# Side-chain replacements in a minibinder against a bacterial cupin domain

The target was a bacterial cupin type-2 domain-containing protein, with this sequence: MDVETALNMISVVDLSEGKRTDLPDGSWVCELVSGPLNGAECTTMGFSTWRPGASTRQMVHETEEMAFIVSGEGKLSVGDKFVSYKAGQGVLIPAGVPHGVVNDSDQDMTMVYIFSHPEYPPTKAAGES

The starting design was an 82-residue helical minibinder: DDLDDLLDYLVENPDRFTADDWKEIEERIKRALEKYGKAGLEKVRAVVRRFREDDYDLSPARMYAMFFLEDILDDAEAALFR

In silico complex, binder last:
């Protein structure tokens, strides 16, 4: 592969160019790398911001999720338990683990999130039959 | 009615909502629920059931729209017990 062909295959995406989904509480997620957006074969990567007081219901992904906490602090809710995390930490959420995002601090929490799937993976709300 | 229209709009367009859109539709749904009472609550419950029946193909926007409606239902139920 020559250099010019390789350069045309590389994708660099600004936050303003990603697929943004605004959430009811003012939090938001922004997909930056995926099959649909830029031809990723195996993974999805995005950036998310969680407002002070954010508390989602729990969901279950069929594939792994990973995150790196960029700023702030927060928690995963897992059933009736919590797992705390903060800026500088990597997070692994195994497939099949029910989890929600909680920011009970007074500042935004931001993270890079990654799925081992080329788009948003098959996902259920936890507690469904 | 105006609640049916609001719920249809939410179901069809959640990936296009801005933060201001979420605030506006929340206020309009809550106002409609004050107007329609129990019948309005049953309509919201029916929409949540539709989301749950389709949930393996939920987009992020549809997942969070379902959570949004479930929160509205919980708030309305809590108000009934006061």
């Amino acid at each position: 592969m020559d250099v010019e062909t390789a350069l045309n295959m590389i994708s660099v995406v600004d936050l303003s160019e990603g697929k943004r989904t605004d959430l009811p509480d003012g939090s938001w997620v922004c997909e930056l790398v995926s099959g649909p957006l830029n031809g990723a074969e195996c993974t999805t990567m995005g950036f998310s911001t969680w407002r002070p007081g954010a508390s989602t219901r729990q969901m279950v992904h069929e594939t792994e999720e990973m995150a790196f906490i960029v700023s702030g602090e927060g928690k995963l809710s897992v059933g009736d338990k919590f797992v705390s995390y903060k800026a500088g930490q990597g997070v692994l959420i195994p497939a099949g683990v029910p989890h929600g995002v909680v920011n009970d601090s007074d500042q935004d929490m931001t993270m890079v999130y990654i799925f081992s799937h080329p788009e948003y993976p098959p996902t259920k709300a936890a507690g469904e039959s | 009615d105006d609640l049916d229209d609001l719920l249809d709009y939410l179901v069809e367009n959640p990936d296009r909502f801005t933060a201001d859109d979420w605030k506006e539709i929340e206020e309009r749904i809550k106002r409609a629920l004050e107007k329609y009472g129990k019948a309005g609550l049953e309509k919201v419950r029916a929409v949540v059931r539709r989301f749950r029946e389709d949930d393996y193909d939920l987009s992020p926007a549809r997942m969070y729209a379902m959570f949004f409606l479930e929160d509205i239902l919980d708030d309305a139920e809590a108000a009934l017990f006061r």

The site combined target strand residues (R20 to L23, V29, W50, M59 and T123 to A125) with loops (P24, T56 to Q58, Y120 to P122 and A126 to E128). The binder's fourth helix supplied most of the starting contacts: P60, M63, Y64, F67 and F68 lay against the target, while E70, D71 and D74 formed salt bridges with target R57. Binder W22, in the second helix, met target D22 to P24, and the binder loop residues D55 and Y56 reached target K124.

All structures and binding effects described here were computed, and none was measured. Each round made its replacements in the running best, initially the starting design.

## Round 1: E70->Y

Relative to the starting design, E70->Y neither raised nor lowered predicted affinity. Binder E70 had formed a salt bridge with target R57. Tyrosine gave that up but still lay against the arginine and hydrogen-bonded to it through its own backbone. The charge at position 70 therefore seemed dispensable, perhaps because binder D71 and D74 also paired with R57. The replacement was not kept.

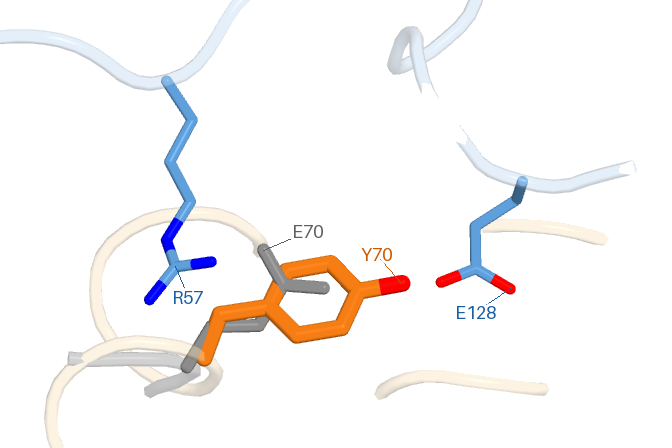
E70->Y is shown near target R57 and E128, with the old side chain gray, the new one orange and target residues blue. In every panel, a dashed line is a polar contact in that particular model; some don't hold up in repeat predictions, and the text doesn't count them.

## Round 2: E70->M

Predicted affinity for the E70->M variant went up. Like tyrosine, methionine exchanged the salt bridge for a backbone hydrogen bond to target R57 and stayed in contact with that residue. The contacts alone did not distinguish the two replacements, but a slender, flexible side chain may have fitted along the arginine's hydrocarbon stem better than a ring. This variant became the running best.

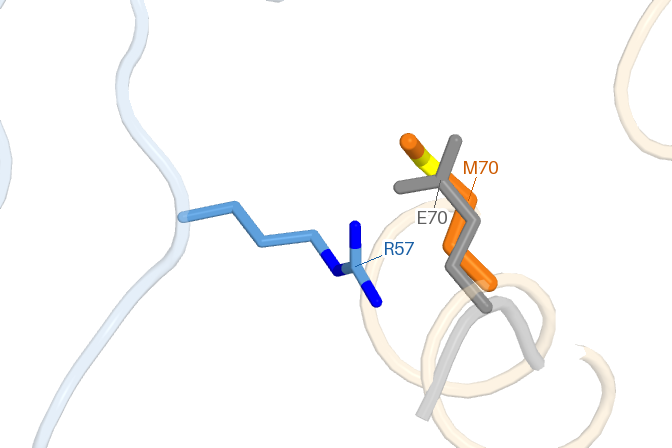
E70->M is shown beside target R57.

## Round 3: F17->W/F67->L

F17->W/F67->L probably brought a large loss in predicted affinity. Binder F17, in a loop, had only grazed target D22, whereas F67 in the fourth helix had rested against target R57 and M59. The variant could not be placed reliably on the target, so its contacts were unknown. Either the bulkier residue at 17 or the missing ring at 67 could have been responsible, and neither was kept.

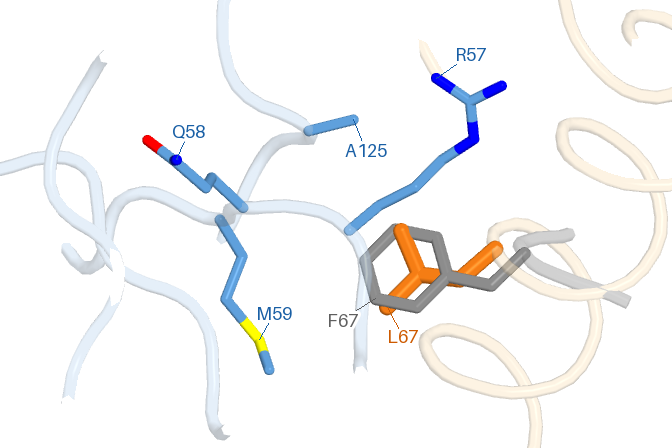
F67->L is shown with target R57, Q58, M59 and A125.

## Round 4: M70->W

The expected effect of M70->W was weaker binding. Tryptophan still touched target R57, but the backbone hydrogen bond seen with both methionine and tyrosine disappeared. Binder F67 gained contact with target T56, while binder R52 lost a salt bridge to target E128. The large double ring may have shifted the helix away from its preferred position. M70 stayed.

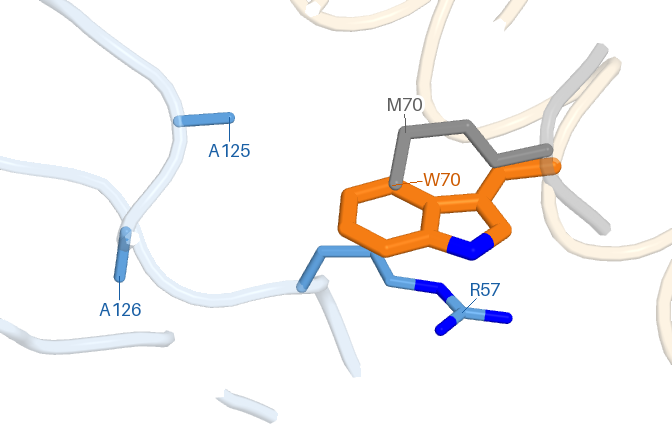
M70->W is shown with target R57, A125 and A126.

## Round 5: Y56->S

Predicted binding under Y56->S was preserved. In the running best, this binder loop tyrosine hydrogen-bonded to target E62 and touched E62, P122 and K124. Serine made no lasting contact, and the salt bridge from binder R52 to target E128 also vanished. These interactions apparently contributed little on balance, a reminder that a visible contact need not be an important one. Y56 was retained.

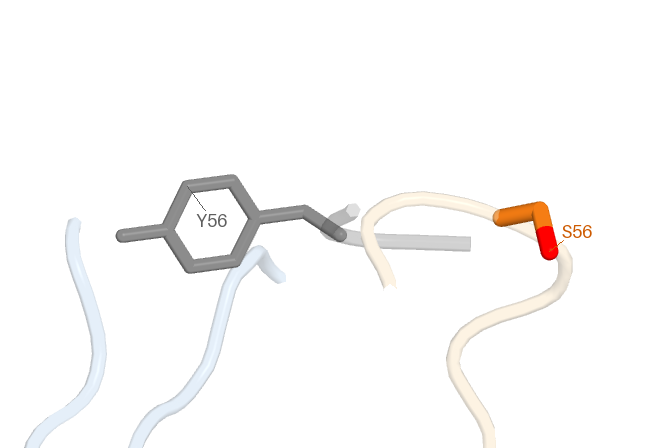
Y56->S is shown with the old binder laid onto the new pose and no target residue near enough to draw.

## Round 6: A61->G/Y64->F

The A61->G/Y64->F variant was predicted to bind more tightly than the running best. Both positions lay in the fourth helix, and position 61 only brushed target T21 as either alanine or glycine. Y64 had contacted target L23, T56 and M59; F64 contacted L23, W50 and T56. Binder P60 also gained target T21 and V29, while binder R52 drew away from target E128.

Removing a hydroxyl plausibly suited this largely nonpolar patch, and removing a methyl may have let the helix settle closer. Their separate contributions were unknown, and both were carried forward.

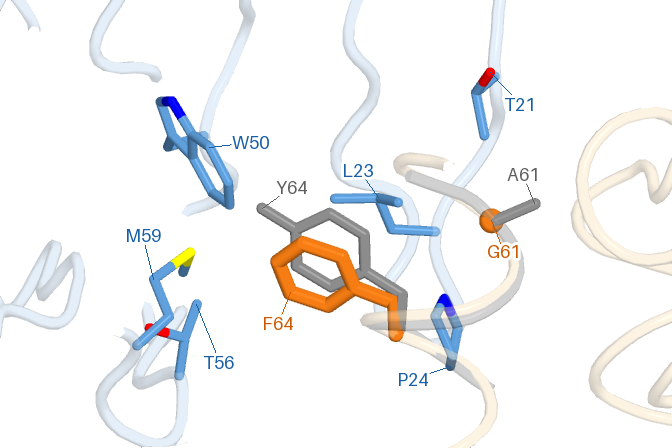
A61->G/Y64->F is shown with target T21, L23, P24, W50, T56 and M59.

## Round 7: W22->F

Relative to the running best, W22->F lowered predicted affinity. Phenylalanine kept the contacts with target L23 and P24 but, lacking tryptophan's ring NH, could not hydrogen-bond to the backbone of target D22. Binder P60, F64 and F67 also lost touch with target V29, W50 and A125, respectively, despite a new salt bridge from binder D15 to target K19. The tryptophan seemed to help position the whole binder, and it stayed.

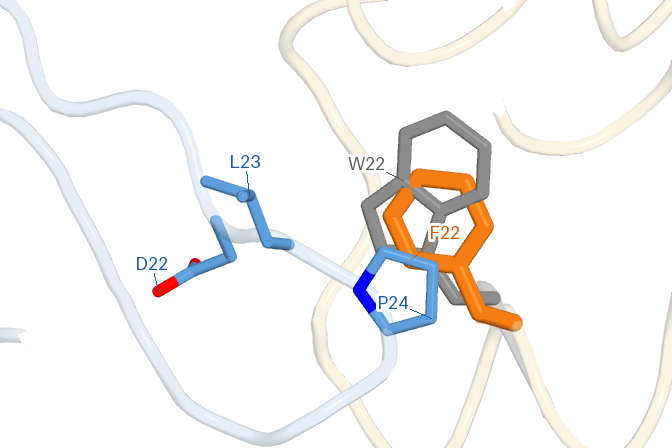
W22->F is shown with target D22, L23 and P24.

## Round 8: D15->E/R52->Q

Predicted affinity for D15->E/R52->Q went down. Position 15, in the binder's first helix, remained at the fringe of target R20 and T21. In the third helix, R52 had hydrogen-bonded to the backbone of target E128, and the shorter, neutral glutamine found no stable partner. That was the visible loss, but the longer acid at 15 could also have mattered. Both replacements were dropped.

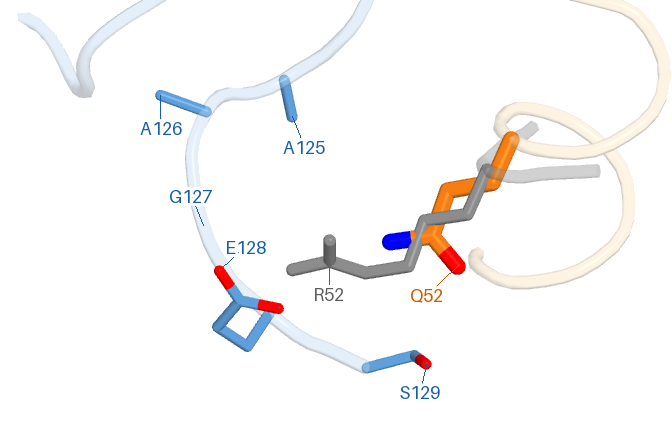
R52->Q is shown with target A125 to S129.

## Round 9: L58->M

L58->M probably brought a gain in predicted affinity. Leucine in this binder loop had hardly reached target Y120 and T123, whereas methionine nestled against both. Binder D55 also gained a backbone-to-backbone hydrogen bond with target T123, although binder M63 lost contact with target K124. The longer, unbranched side chain appeared to fill a gap and help the loop meet the target strand. This variant became the running best.

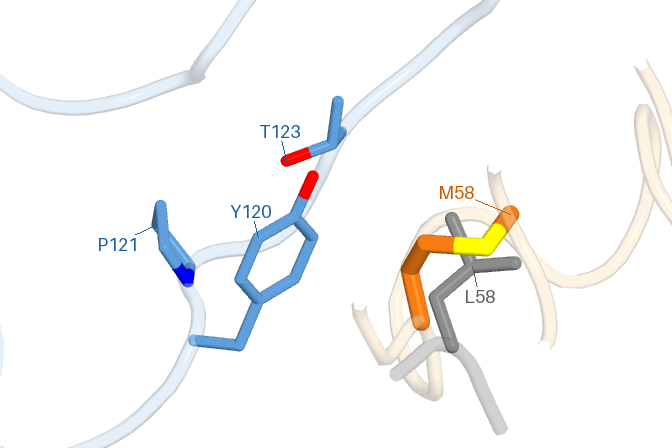
L58->M is shown with target Y120, P121 and T123.

## Round 10: T18->R

The likely effect of T18->R was weaker predicted binding. An arginine in this binder loop might have paired with target D22, but it remained as marginal a contact as threonine. Binder M63 shifted from target A125 to K124. These small changes did not clearly explain the result, and T18 stayed.

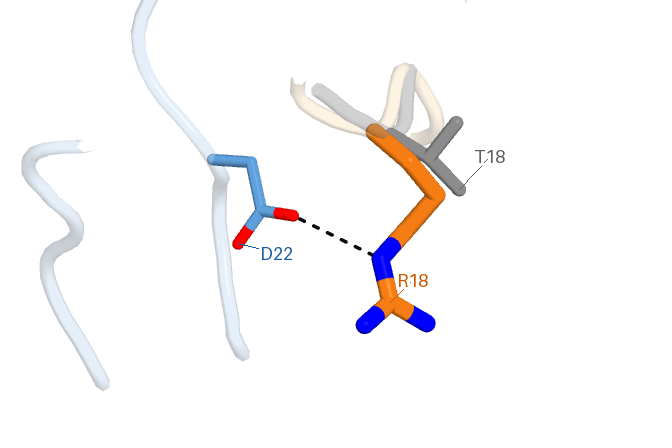
T18->R is shown near target D22.

## Round 11: W22->F/P60->Y

Predicted binding under W22->F/P60->Y was impaired. Tyrosine kept P60's contacts with target T21, V29 and Y120 and extended to Y113 and F115, and binder R52 formed a salt bridge with target E128. However, F22 again lacked the hydrogen bond to target D22, binder M63 and F67 lost target A125, and binder F64 lost a contact it had by then regained with target M59. Since W22->F had been unfavorable alone, tyrosine could not be blamed, but it did not rescue the pair. Neither was kept.

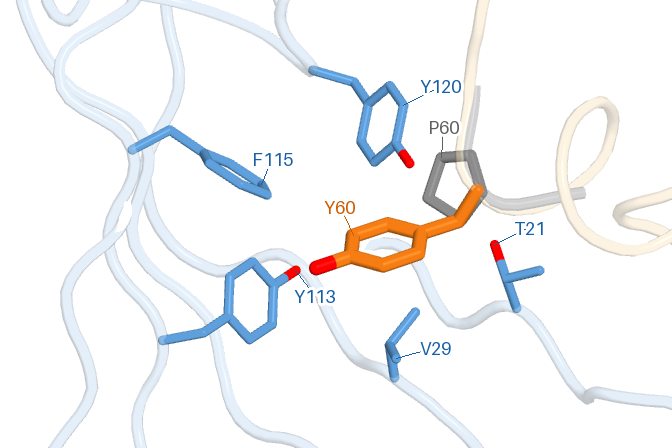
P60->Y is shown with target T21, V29, Y113, F115 and Y120.

## Round 12: R52->E/M63->V

The R52->E/M63->V variant was expected to bind about as tightly as the running best. Binder R52 now only skirted target A125 to E128, and glutamate made no persistent contact. In the fourth helix, M63 had touched target M59, T123 and A125, while the shorter valine touched Y120 and T123. Binder F64 lost target M59, but binder M70 reached target A125 and binder D15 hydrogen-bonded to target T21. Gains and losses may have balanced, and the running best was unchanged.

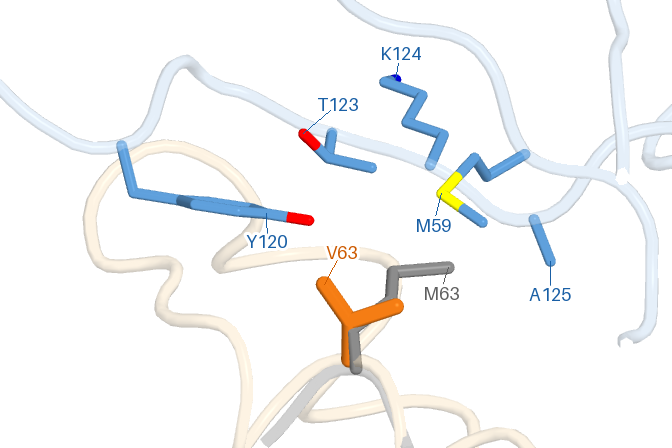
M63->V is shown with target M59, Y120, T123, K124 and A125.

## Round 13: P60->F

P60->F neither raised nor lowered predicted affinity. Like tyrosine, phenylalanine added target Y113 and F115 to the contacts with T21, V29 and Y120, while binder M63 moved from target A125 to K124. There was evidently room for a ring, but no net reward. Proline often suits the start of a helix, and losing its rigidity may have offset the extra contact. P60 stayed.

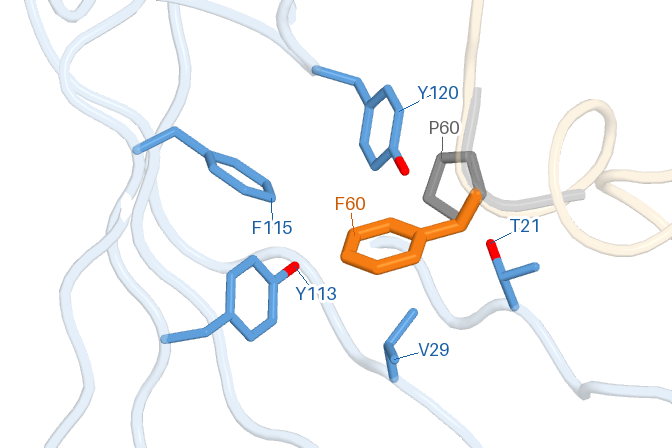
P60->F is shown with target T21, V29, Y113, F115 and Y120.

## Round 14: F67->E

Predicted affinity for F67->E went down sharply. The binder's phenylalanine had spanned target R57, M59 and A125. Glutamate touched target T56 and R57 and hydrogen-bonded to the R57 backbone, but abandoned M59 and A125. Binder M63 also lost target T123 and A125, and binder F64 lost target M59. A charged group probably suited this nonpolar cluster poorly, even with an arginine nearby. F67 was retained.

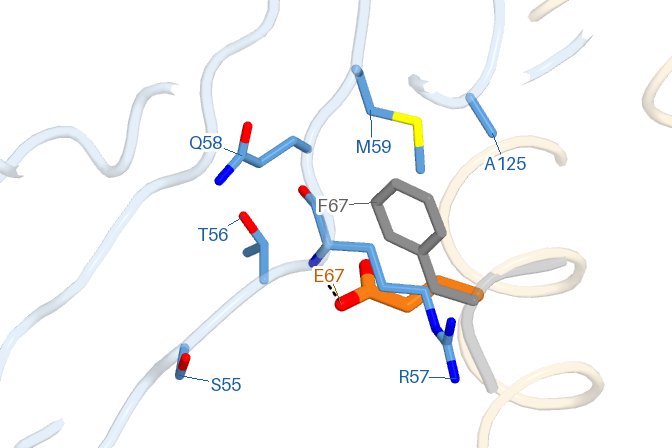
F67->E is shown with target S55 to M59 and A125.

## Round 15: D15->F

D15->F probably caused a large loss in predicted affinity. Aspartate had sat at the edge of target R20 and T21, whereas phenylalanine leaned against target K19. Farther away, binder F64 lost target W50 and M59, and binder M63 exchanged target A125 for K124. A bulky nonpolar residue at this basic rim may have displaced the fourth helix from more valuable contacts. D15 stayed.

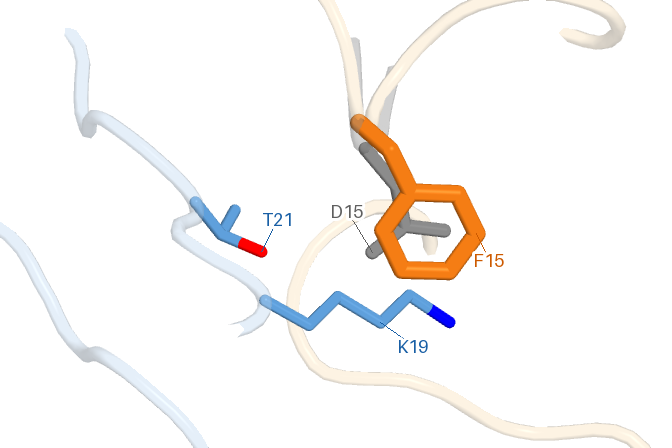
D15->F is shown with target K19 and T21.

## Round 16: P14->V/F17->S

The expected effect of P14->V/F17->S was weaker binding. Binder positions 14 and 17 remained only in glancing contact with target T21 and D22, respectively. Binder W22, however, lost target L23, and binder M63 gained target K124. The original residues may have shaped the segment leading to W22, although the pair could not show which mattered more. Both replacements were discarded.

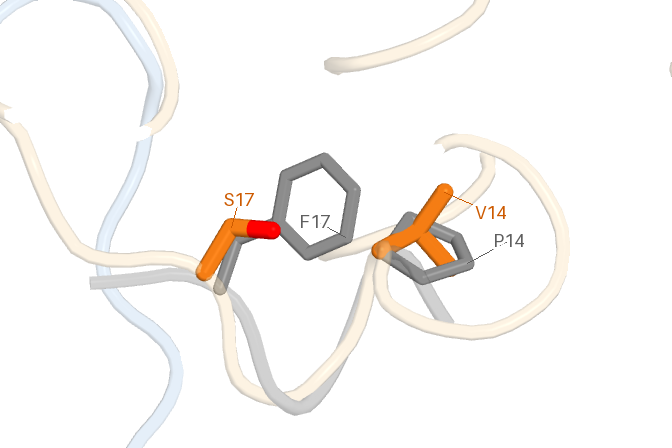
P14->V/F17->S is shown with no target residue close enough to appear.

## Round 17: F17->Q/T18->V

Predicted binding under F17->Q/T18->V was severely impaired. Both original loop residues had lain just within reach of target D22. Q17 hydrogen-bonded to the backbone of target R20, V18 made no consistent contact, and binder D15 gained a salt bridge with target K19. Meanwhile, binder M63 lost target A125 and binder F64 lost target W50 and M59. New polar bonds at the rim apparently could not make up for poorer central packing. Neither replacement was kept.

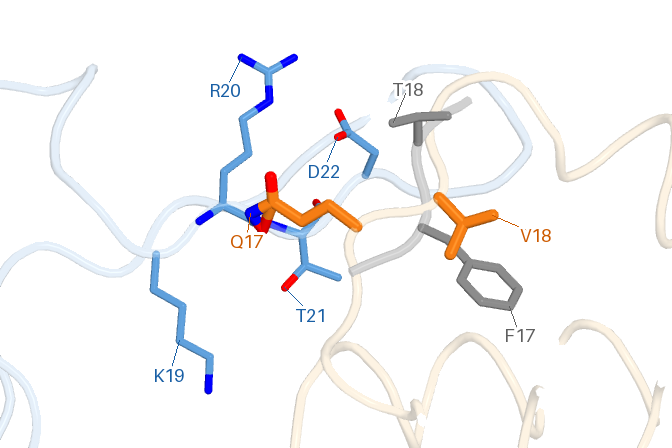
F17->Q/T18->V is shown with target K19, R20, T21 and D22.

## Round 18: S59->F

The S59->F variant was predicted to bind less tightly than the running best. Phenylalanine engaged target Y120 no better than serine had. Binder D15 and R52 gained polar bonds to target T21 and E128, but binder D55 lost its backbone bond to target T123, and binder M63 and F64 lost target A125 and M59, respectively. Serine just before a helix often caps it, so its removal may have disturbed this junction. S59 stayed.

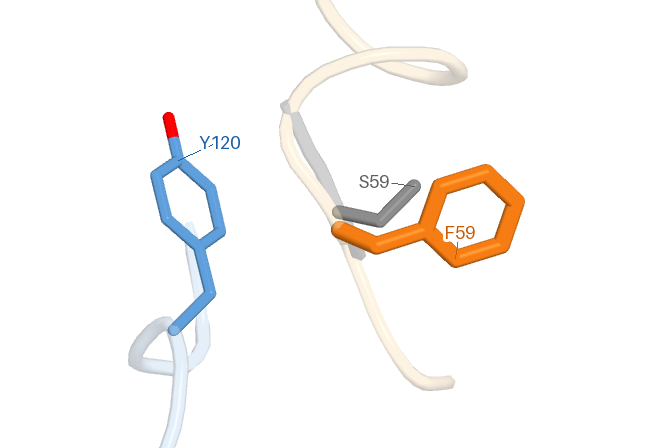
S59->F is shown near target Y120.

## Round 19: F67->Q

Relative to the running best, F67->Q lowered predicted affinity. Like glutamate, glutamine touched target R57 and hydrogen-bonded to its backbone, but did not replace the ring's contacts with target M59 and A125. Binder M63 again lost target A125, and binder F64 lost target M59. The milder predicted penalty suggested that glutamate's charge had added to the cost of removing the ring. F67 was retained.

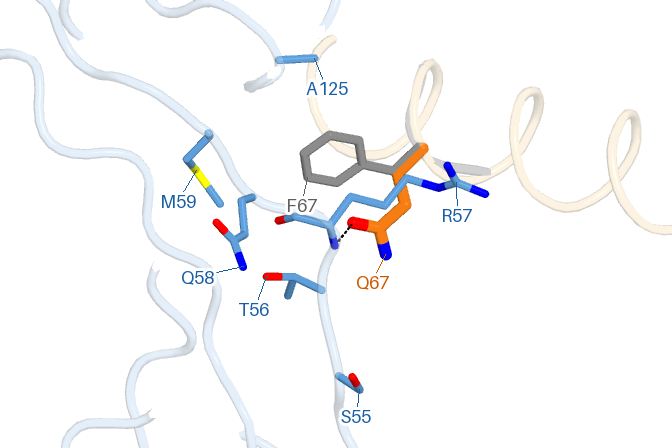
F67->Q is shown with target S55 to M59 and A125.

## The design with L58->M/A61->G/Y64->F/E70->M

The best design overall came from round 9 and carried the replacements from rounds 2, 6 and 9. It had a confidently modelled interface and was predicted to bind far better than the starting design.

Its sequence was: DDLDDLLDYLVENPDRFTADDWKEIEERIKRALEKYGKAGLEKVRAVVRRFREDDYDMSPGRMFAMFFLMDILDDAEAALFR

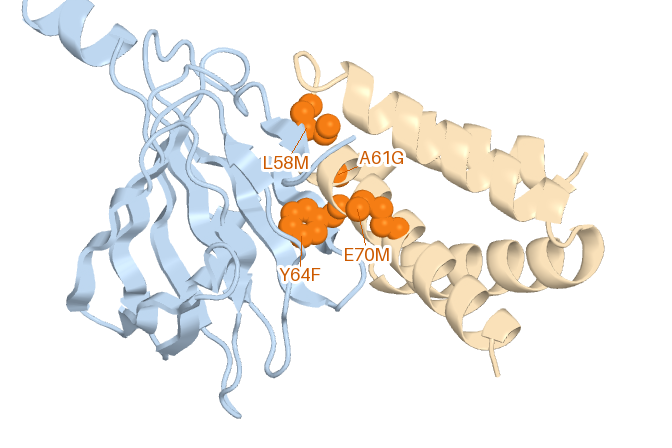
The final complex is shown with the target pale blue, the binder pale orange and the side chains that differ from the start as orange spheres.

## What the predictions favored for this target

The predictions favored a nonpolar face on the binder's fourth helix. F64, introduced together with G61, covered target L23, W50, T56 and M59, and F67 spanned target R57, M59 and A125. Binder M63, M66 and F68 extended this face, while position 60 accepted proline or phenylalanine about equally. Around target R57, the preferred arrangement was a flexible methionine at binder position 70, with D71 and D74 supplying salt bridges.

On one flank, the binder needed the large ring and hydrogen-bond donor of W22 against target D22 to P24. On the other, methionine at position 58 reached target Y120 and T123, accompanied by a backbone bond from binder D55. The side chain of binder Y56 appeared dispensable.

The predictions disfavored polar or charged residues at binder position 67, phenylalanine at 15, 22 or 59, arginine at 18 and tryptophan at 70. Every variant lacking F17 also fared worse, though each carried a second replacement. Added contacts at the rim were generally a poor exchange for the binder's packing against target W50, M59 and A125.